The target is a xylose isomerase-like TIM barrel domain-containing protein from Gammaproteobacteria.

Target sequence: MELKLFKTLWGNTLKFDQACLQAKEARFNGIEGPAPLTGDAQQAWRTQLTEKGLDYIAEIVTGGDYVPQRDWTPKQHLDDFKRRLEASLTLSPVAATCLTGCDAWEESQSVDFYGEALGIAKEYGLPLSFETHRSRPFFNPWSTLRIVQQLPDLKLTADISHWCVVCERLMDSEMATLMQLVPRVAHVHARVGYDQGPQVPHPAAPEYEAALRSHQAFWQAIWQDHLNQGKAFTTMTPEFGPDGYCHLLPFTQAPVADIWQINQWMAQTERQHFTDFLNAQT

Starting binder sequence: SKFDRALKDLREVVFANLMDPDFDIDDLNEDLDEIGEKYGVNAKDLQQVAGEVLEVYDDATPEEQAELIVEAKEDLLDELVLYGLFDPDGPN

All structures and outcomes described here come from computation, and none has been checked by experiment.

## Variant 1: position 79

The edit Glu79→His, in the binder's helix 4, leaves the ranking about the same. Glu79 rests against target Thr38, whereas the histidine cannot be placed reliably, so the contacts offer little explanation. The starting design remains the running best.

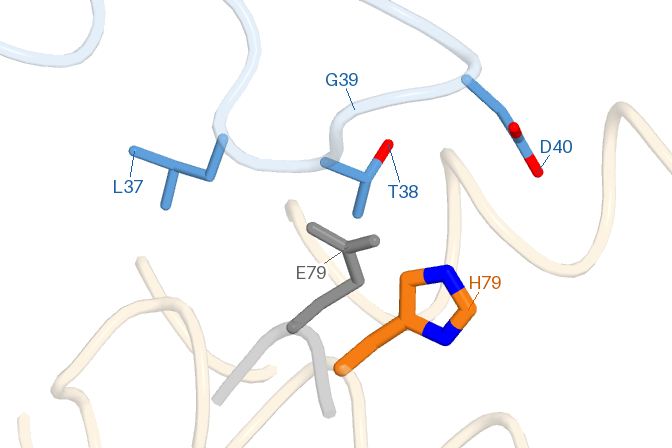
Binder Glu79→His near target Leu37, Thr38 and Asp40, with the old side chain in gray, the new one in orange and target residues in blue. In every panel, a dashed line is a polar contact in that particular model; only those that persist from model to model count as bonds in the text.

## Variant 2: positions 52 and 79

With Glu52→His and Glu79→Leu, the binder is predicted to bind worse. From helix 3, Glu52 hydrogen-bonds to the backbone of target Leu37 and Thr38 and to the Thr38 side chain, while lying against Pro36 and Ala41. Neither replacement has a dependable modelled position. A carboxylate suits a loop that offers hydrogen-bond donors, so its loss is a plausible cause, although Leu79 may contribute. Both edits are dropped.

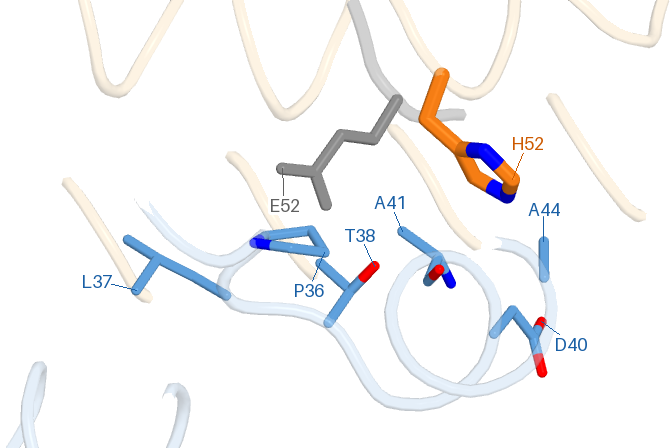
Binder Glu52→His beside target Pro36, Leu37, Thr38 and Ala41.

## Variant 3: position 55

Glu55→Ala is computed to be roughly neutral. This helix 3 glutamate only grazes target Lys15 and Phe16; alanine makes no lasting contact, and the binder shifts on the target. The glutamate appears to add little, and the running best is unchanged.

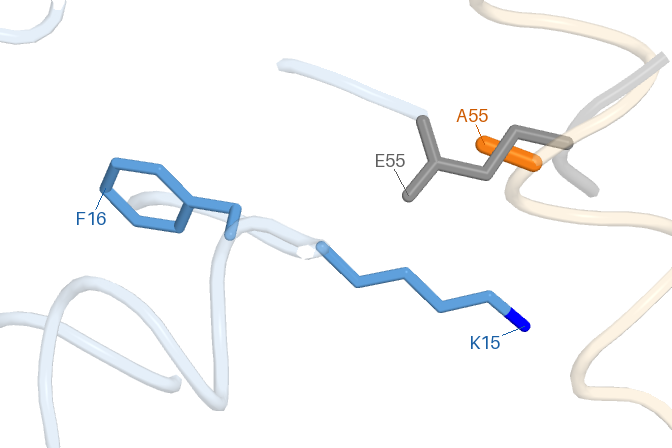
Binder Glu55→Ala near target Lys15 and Phe16.

## Variant 4: positions 26 and 78

Together, Asp26→Asn in helix 2 and Asp78→Asn in helix 4 are expected to enhance affinity. Neither binder position keeps in contact with the target before or after, so direct interactions do not explain the gain. Removing negative charge from an acidic binder may ease repulsion, either internally or with the target. This variant becomes the running best.

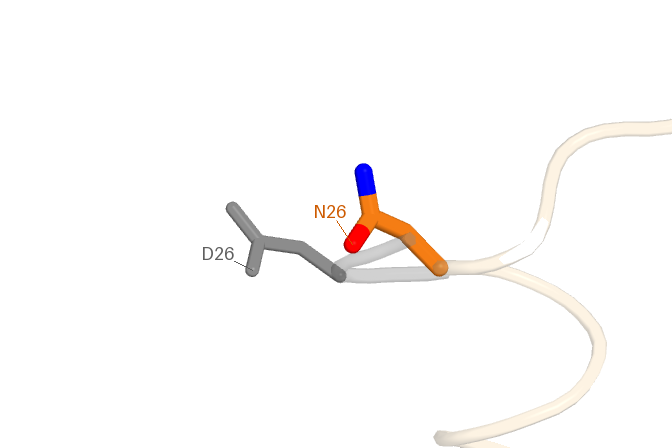
Binder Asp26→Asn, with no target residue near enough to be drawn.

## Variant 5: positions 42 and 59

The modelled interface deteriorates sharply with Asn42→Lys and Asp59→Thr. Both are binder loop residues with marginal contacts: Asn42 with target Gly64 and Arg84, and Asp59 with target Lys15. Where their replacements sit is uncertain. Adding a positive charge near arginine and removing a negative one near lysine could each hurt, but the effects cannot be separated. Neither edit is kept.

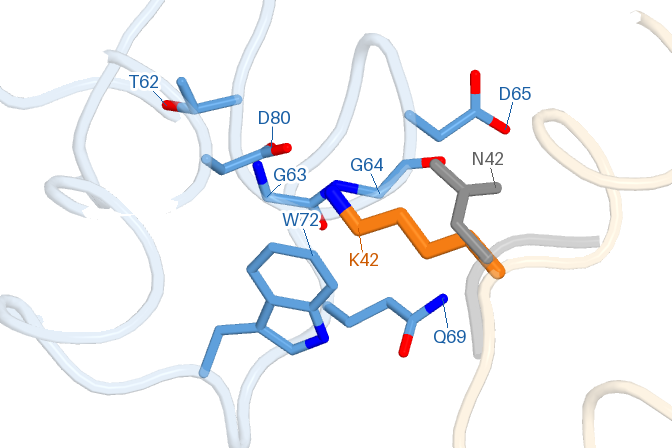
Binder Asn42→Lys, overlaid on the earlier pose, near target Gly64, Asp65 and Asp80.

## Variant 6: positions 45 and 52

Asp45→Glu combined with Glu52→Phe ranks far worse. Binder Asp45, in helix 3, lies against target Leu37 and forms a salt bridge with Arg84, despite being close to the like-charged Asp80. The model settles on no position for either new residue. Glutamate keeps the charge at 45 but lengthens its reach, while phenylalanine cannot reproduce the hydrogen bonds Glu52 makes to the target loop. Either could be costly, and the running best stands.

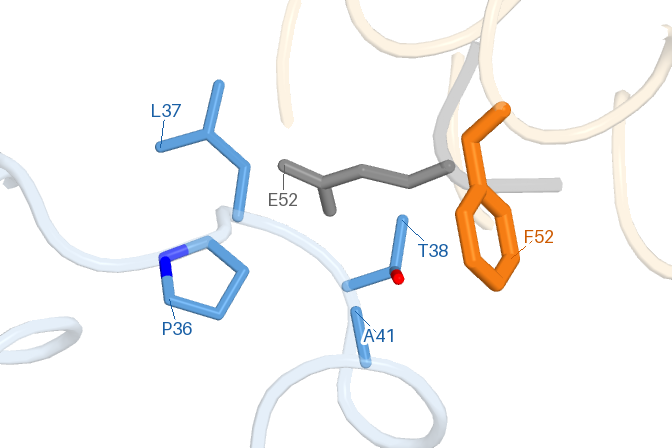
Binder Glu52→Phe, overlaid on the earlier pose, beside target Pro36, Leu37, Thr38 and Ala41.

## Variant 7: position 83

Tyr83→Phe makes no appreciable difference to predicted binding. In the running best, this helix 4 tyrosine lies against target Leu37 and Arg83, and phenylalanine does the same. The hydroxyl therefore seems dispensable in this pose. The edit is not carried forward.

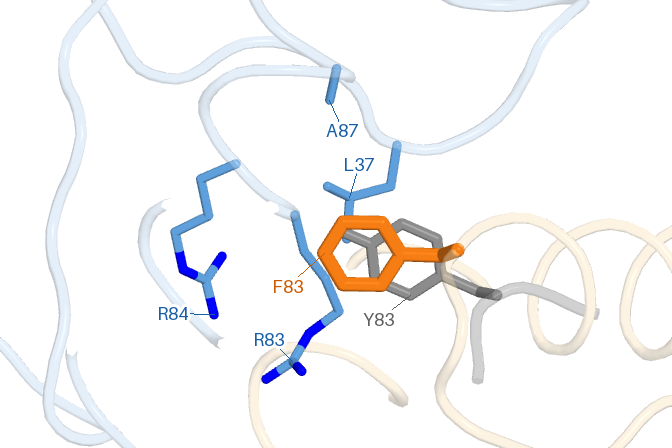
Binder Tyr83→Phe near target Leu37, Arg83 and Arg84.

## Variant 8: positions 45 and 49

Asp45→Ala and Val49→Ser are expected to reduce affinity greatly. The original residues, a turn apart on binder helix 3, both touch target Leu37, and Asp45 also pairs with target Arg84. Neither substitute can be located with confidence. The variant gives up a salt-bridging group and nonpolar cover for the leucine at once, which probably explains the loss without showing which matters more. Both edits are discarded.

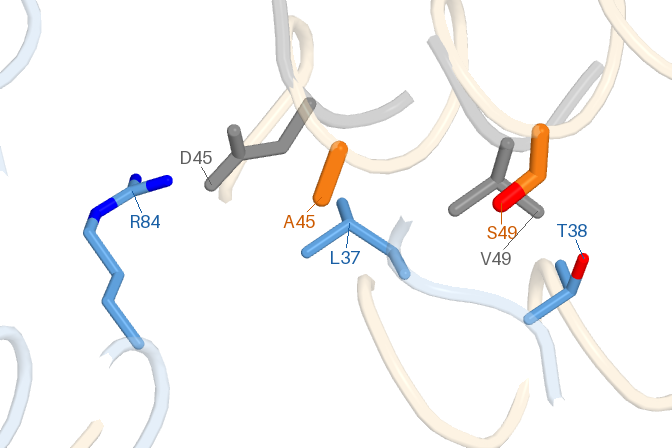
Binder Asp45→Ala and Val49→Ser, overlaid on the earlier pose, with target Leu37, Thr38 and Arg84.

## Variant 9: positions 49 and 55

Val49→Ala with Glu55→Phe ranks about level with the running best, which stays in place. Ala49 loses the valine's contact with target Leu37 and only brushes Thr38, while Phe55 settles against target Lys15.

The binder also moves. Its Phe3 reaches target Leu37 and Arg83, and its Arg11 forms a salt bridge with target Asp40. Meanwhile, binder Gln48 loses its hydrogen bond to the target Ala35 backbone, and binder Glu79 and Tyr83 leave target Thr38 and Leu37, respectively. Gains and losses seem to cancel, so alanine may not be harmless in the earlier pose.

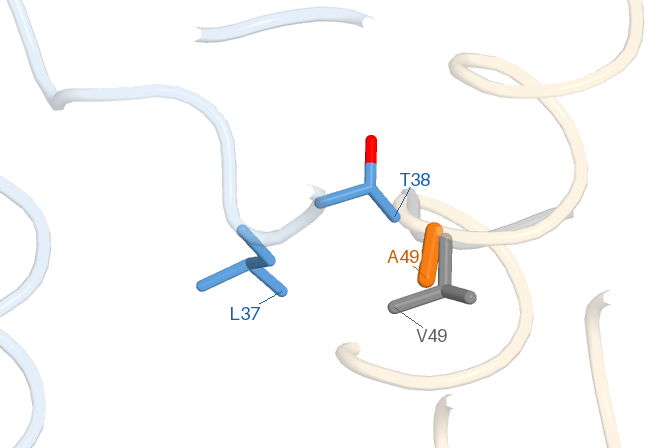
Binder Val49→Ala near target Leu37 and Thr38.

## Variant 10: positions 52 and 59

Glu52→Asp plus Asp59→Glu is computed to be strongly unfavorable, and neither edit is retained. Binder Glu52 hydrogen-bonds to the target's Leu37–Thr38 segment, whereas binder Asp59 scarcely reaches target Lys15; the arrangement after the edits is unresolved. Both charges are preserved, which points to geometry. Aspartate at 52 may be too short to reach the loop, though an effect at 59 cannot be excluded.

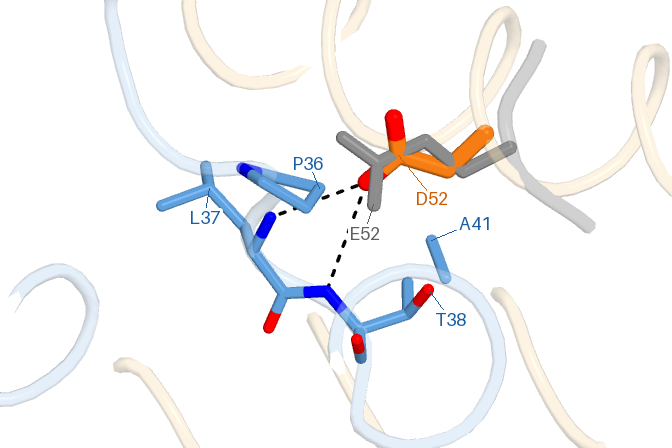
Binder Glu52→Asp beside target Pro36, Leu37, Thr38 and Ala41.

## Variant 11: positions 55 and 56

The modelled interface improves with Glu55→Asp and Val56→Phe, making this the running best. Binder Asp55 gives up the glutamate's faint contact with target Lys15. Next to it on helix 3, Phe56 lies against target Asp40, with which valine had no stable contact. The added packing may help, but neither edit is tested alone.

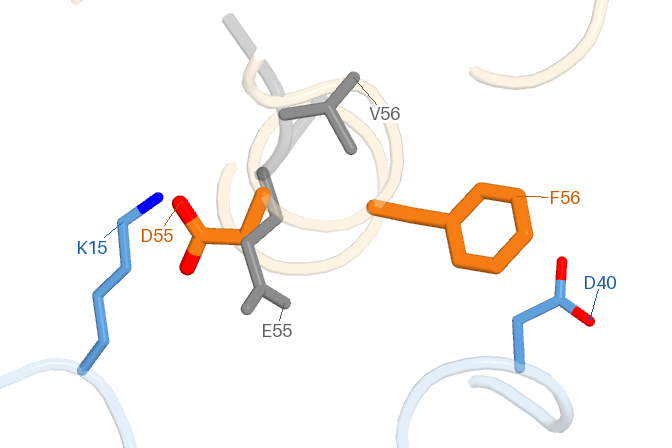
Binder Glu55→Asp and Val56→Phe with target Lys15 and Asp40.

## Variant 12: position 83

Carrying Tyr83→His, the binder is predicted to bind far better and becomes the running best. The tyrosine rests on target Leu37; histidine instead lies against target Arg83 and hydrogen-bonds to Glu86. Its ring nitrogen can donate a hydrogen bond, which the phenylalanine tried earlier cannot do, and this may suit the charged face of the target helix.

The pose changes too. Binder Asn42 now packs against target Gly64, Phe56 reaches target Ala44, and Tyr57 hydrogen-bonds to target Asp40, while binder Glu79 leaves target Thr38. The benefit belongs to this single edit, but probably reflects the whole rearrangement.

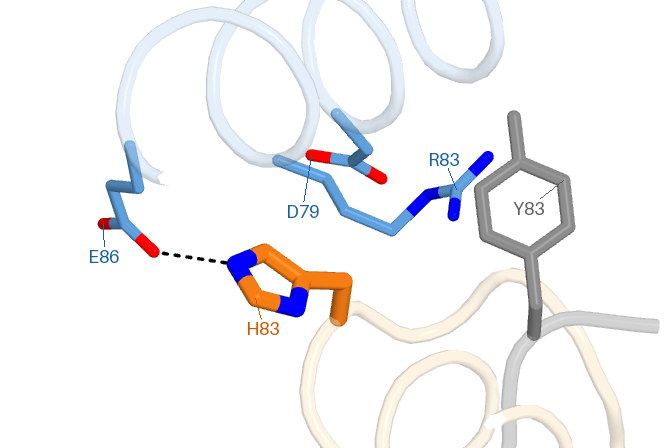
Binder Tyr83→His, with the old binder overlaid on the new pose, near target Asp79, Arg83 and Glu86.

## Variant 13: positions 56 and 73

Phe56→Val with Lys73→Leu ranks better and takes over as the running best. Binder Phe56 touches target Asp40 and Ala44, and the restored valine touches Asp40 and Ala41, suggesting that a large ring is unnecessary in the shifted pose. Binder position 73 has no persistent target contact as either residue. Leucine might stabilize helix 4, but the contacts do not establish the source of the gain.

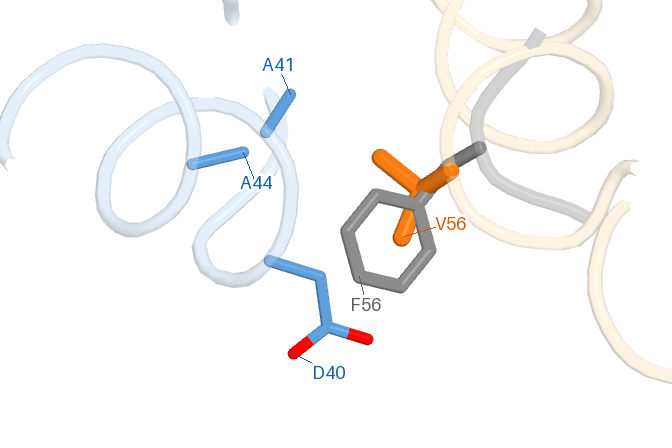
Binder Phe56→Val near target Asp40, Ala41 and Ala44.

## Variant 14: positions 49 and 58

A large reduction in affinity is expected from Val49→Asn and Asp58→Ser. Binder Val49 sits against target Leu37 and Thr38, which the polar asparagine only skims. In the binder loop after helix 3, Asp58 forms a salt bridge with target Lys15, while serine retains just a faint contact. Weaker nonpolar packing and the lost ion pair may both contribute. The edits are dropped.

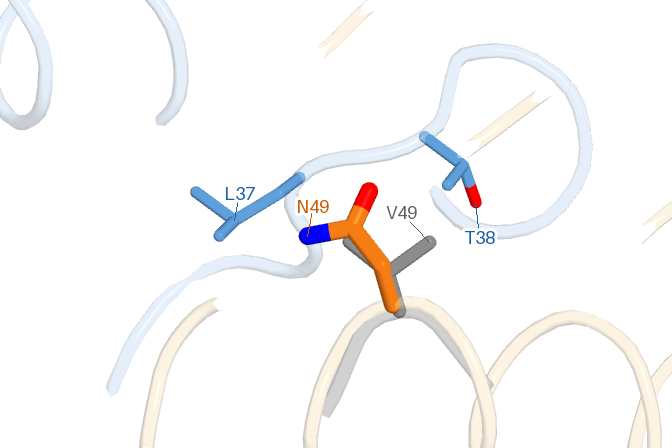
Binder Val49→Asn near target Leu37 and Thr38.

## The resulting design

Variant 13 is the overall best, ranking far above the start with a confidently predicted interface. It carries Asp26→Asn, Glu55→Asp, Lys73→Leu, Asp78→Asn and Tyr83→His, with position 56 back to valine.

Final binder sequence: SKFDRALKDLREVVFANLMDPDFDINDLNEDLDEIGEKYGVNAKDLQQVAGEVLDVYDDATPEEQAELIVEALEDLLNELVLHGLFDPDGPN

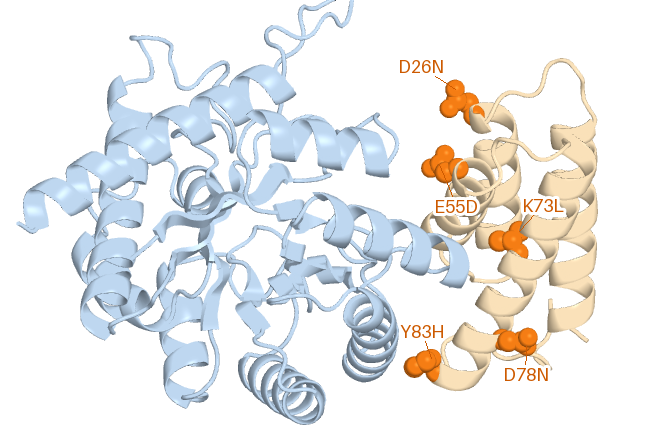
The final complex, with the target in pale blue, the binder in pale orange and side chains that differ from the start as orange spheres.

## What the predictions favor

The predictions favor binder helix 3 lying along the target's Ala35–Thr38 loop. Glu52 provides a long carboxylate that hydrogen-bonds to the loop, Gln48 binds the Ala35 backbone, and Val49 gives nonpolar cover to Leu37 and Thr38. Binder Asp45 adds a short acidic side chain that pairs with target Arg83 and Arg84.

The clearest single preference is histidine at binder position 83, against target Arg83 and Glu86. Around this core, the final model has binder Asp58 paired with target Lys15, Val56 and Tyr57 at target Asp40, and Asn42 bonded to the target Gly64 backbone. Binder Leu80 and Leu85 pack along the target helix spanning Gln76 to Arg83. Binder position 55 appears tolerant.

The predictions discourage replacing binder Glu52 or Asp45, even with the other acidic residue, and putting a polar side chain at 49. Changes to Asn42, Asp58 and Asp59 also warrant caution. All of these warnings come from paired edits, so the cost at any one position remains an inference.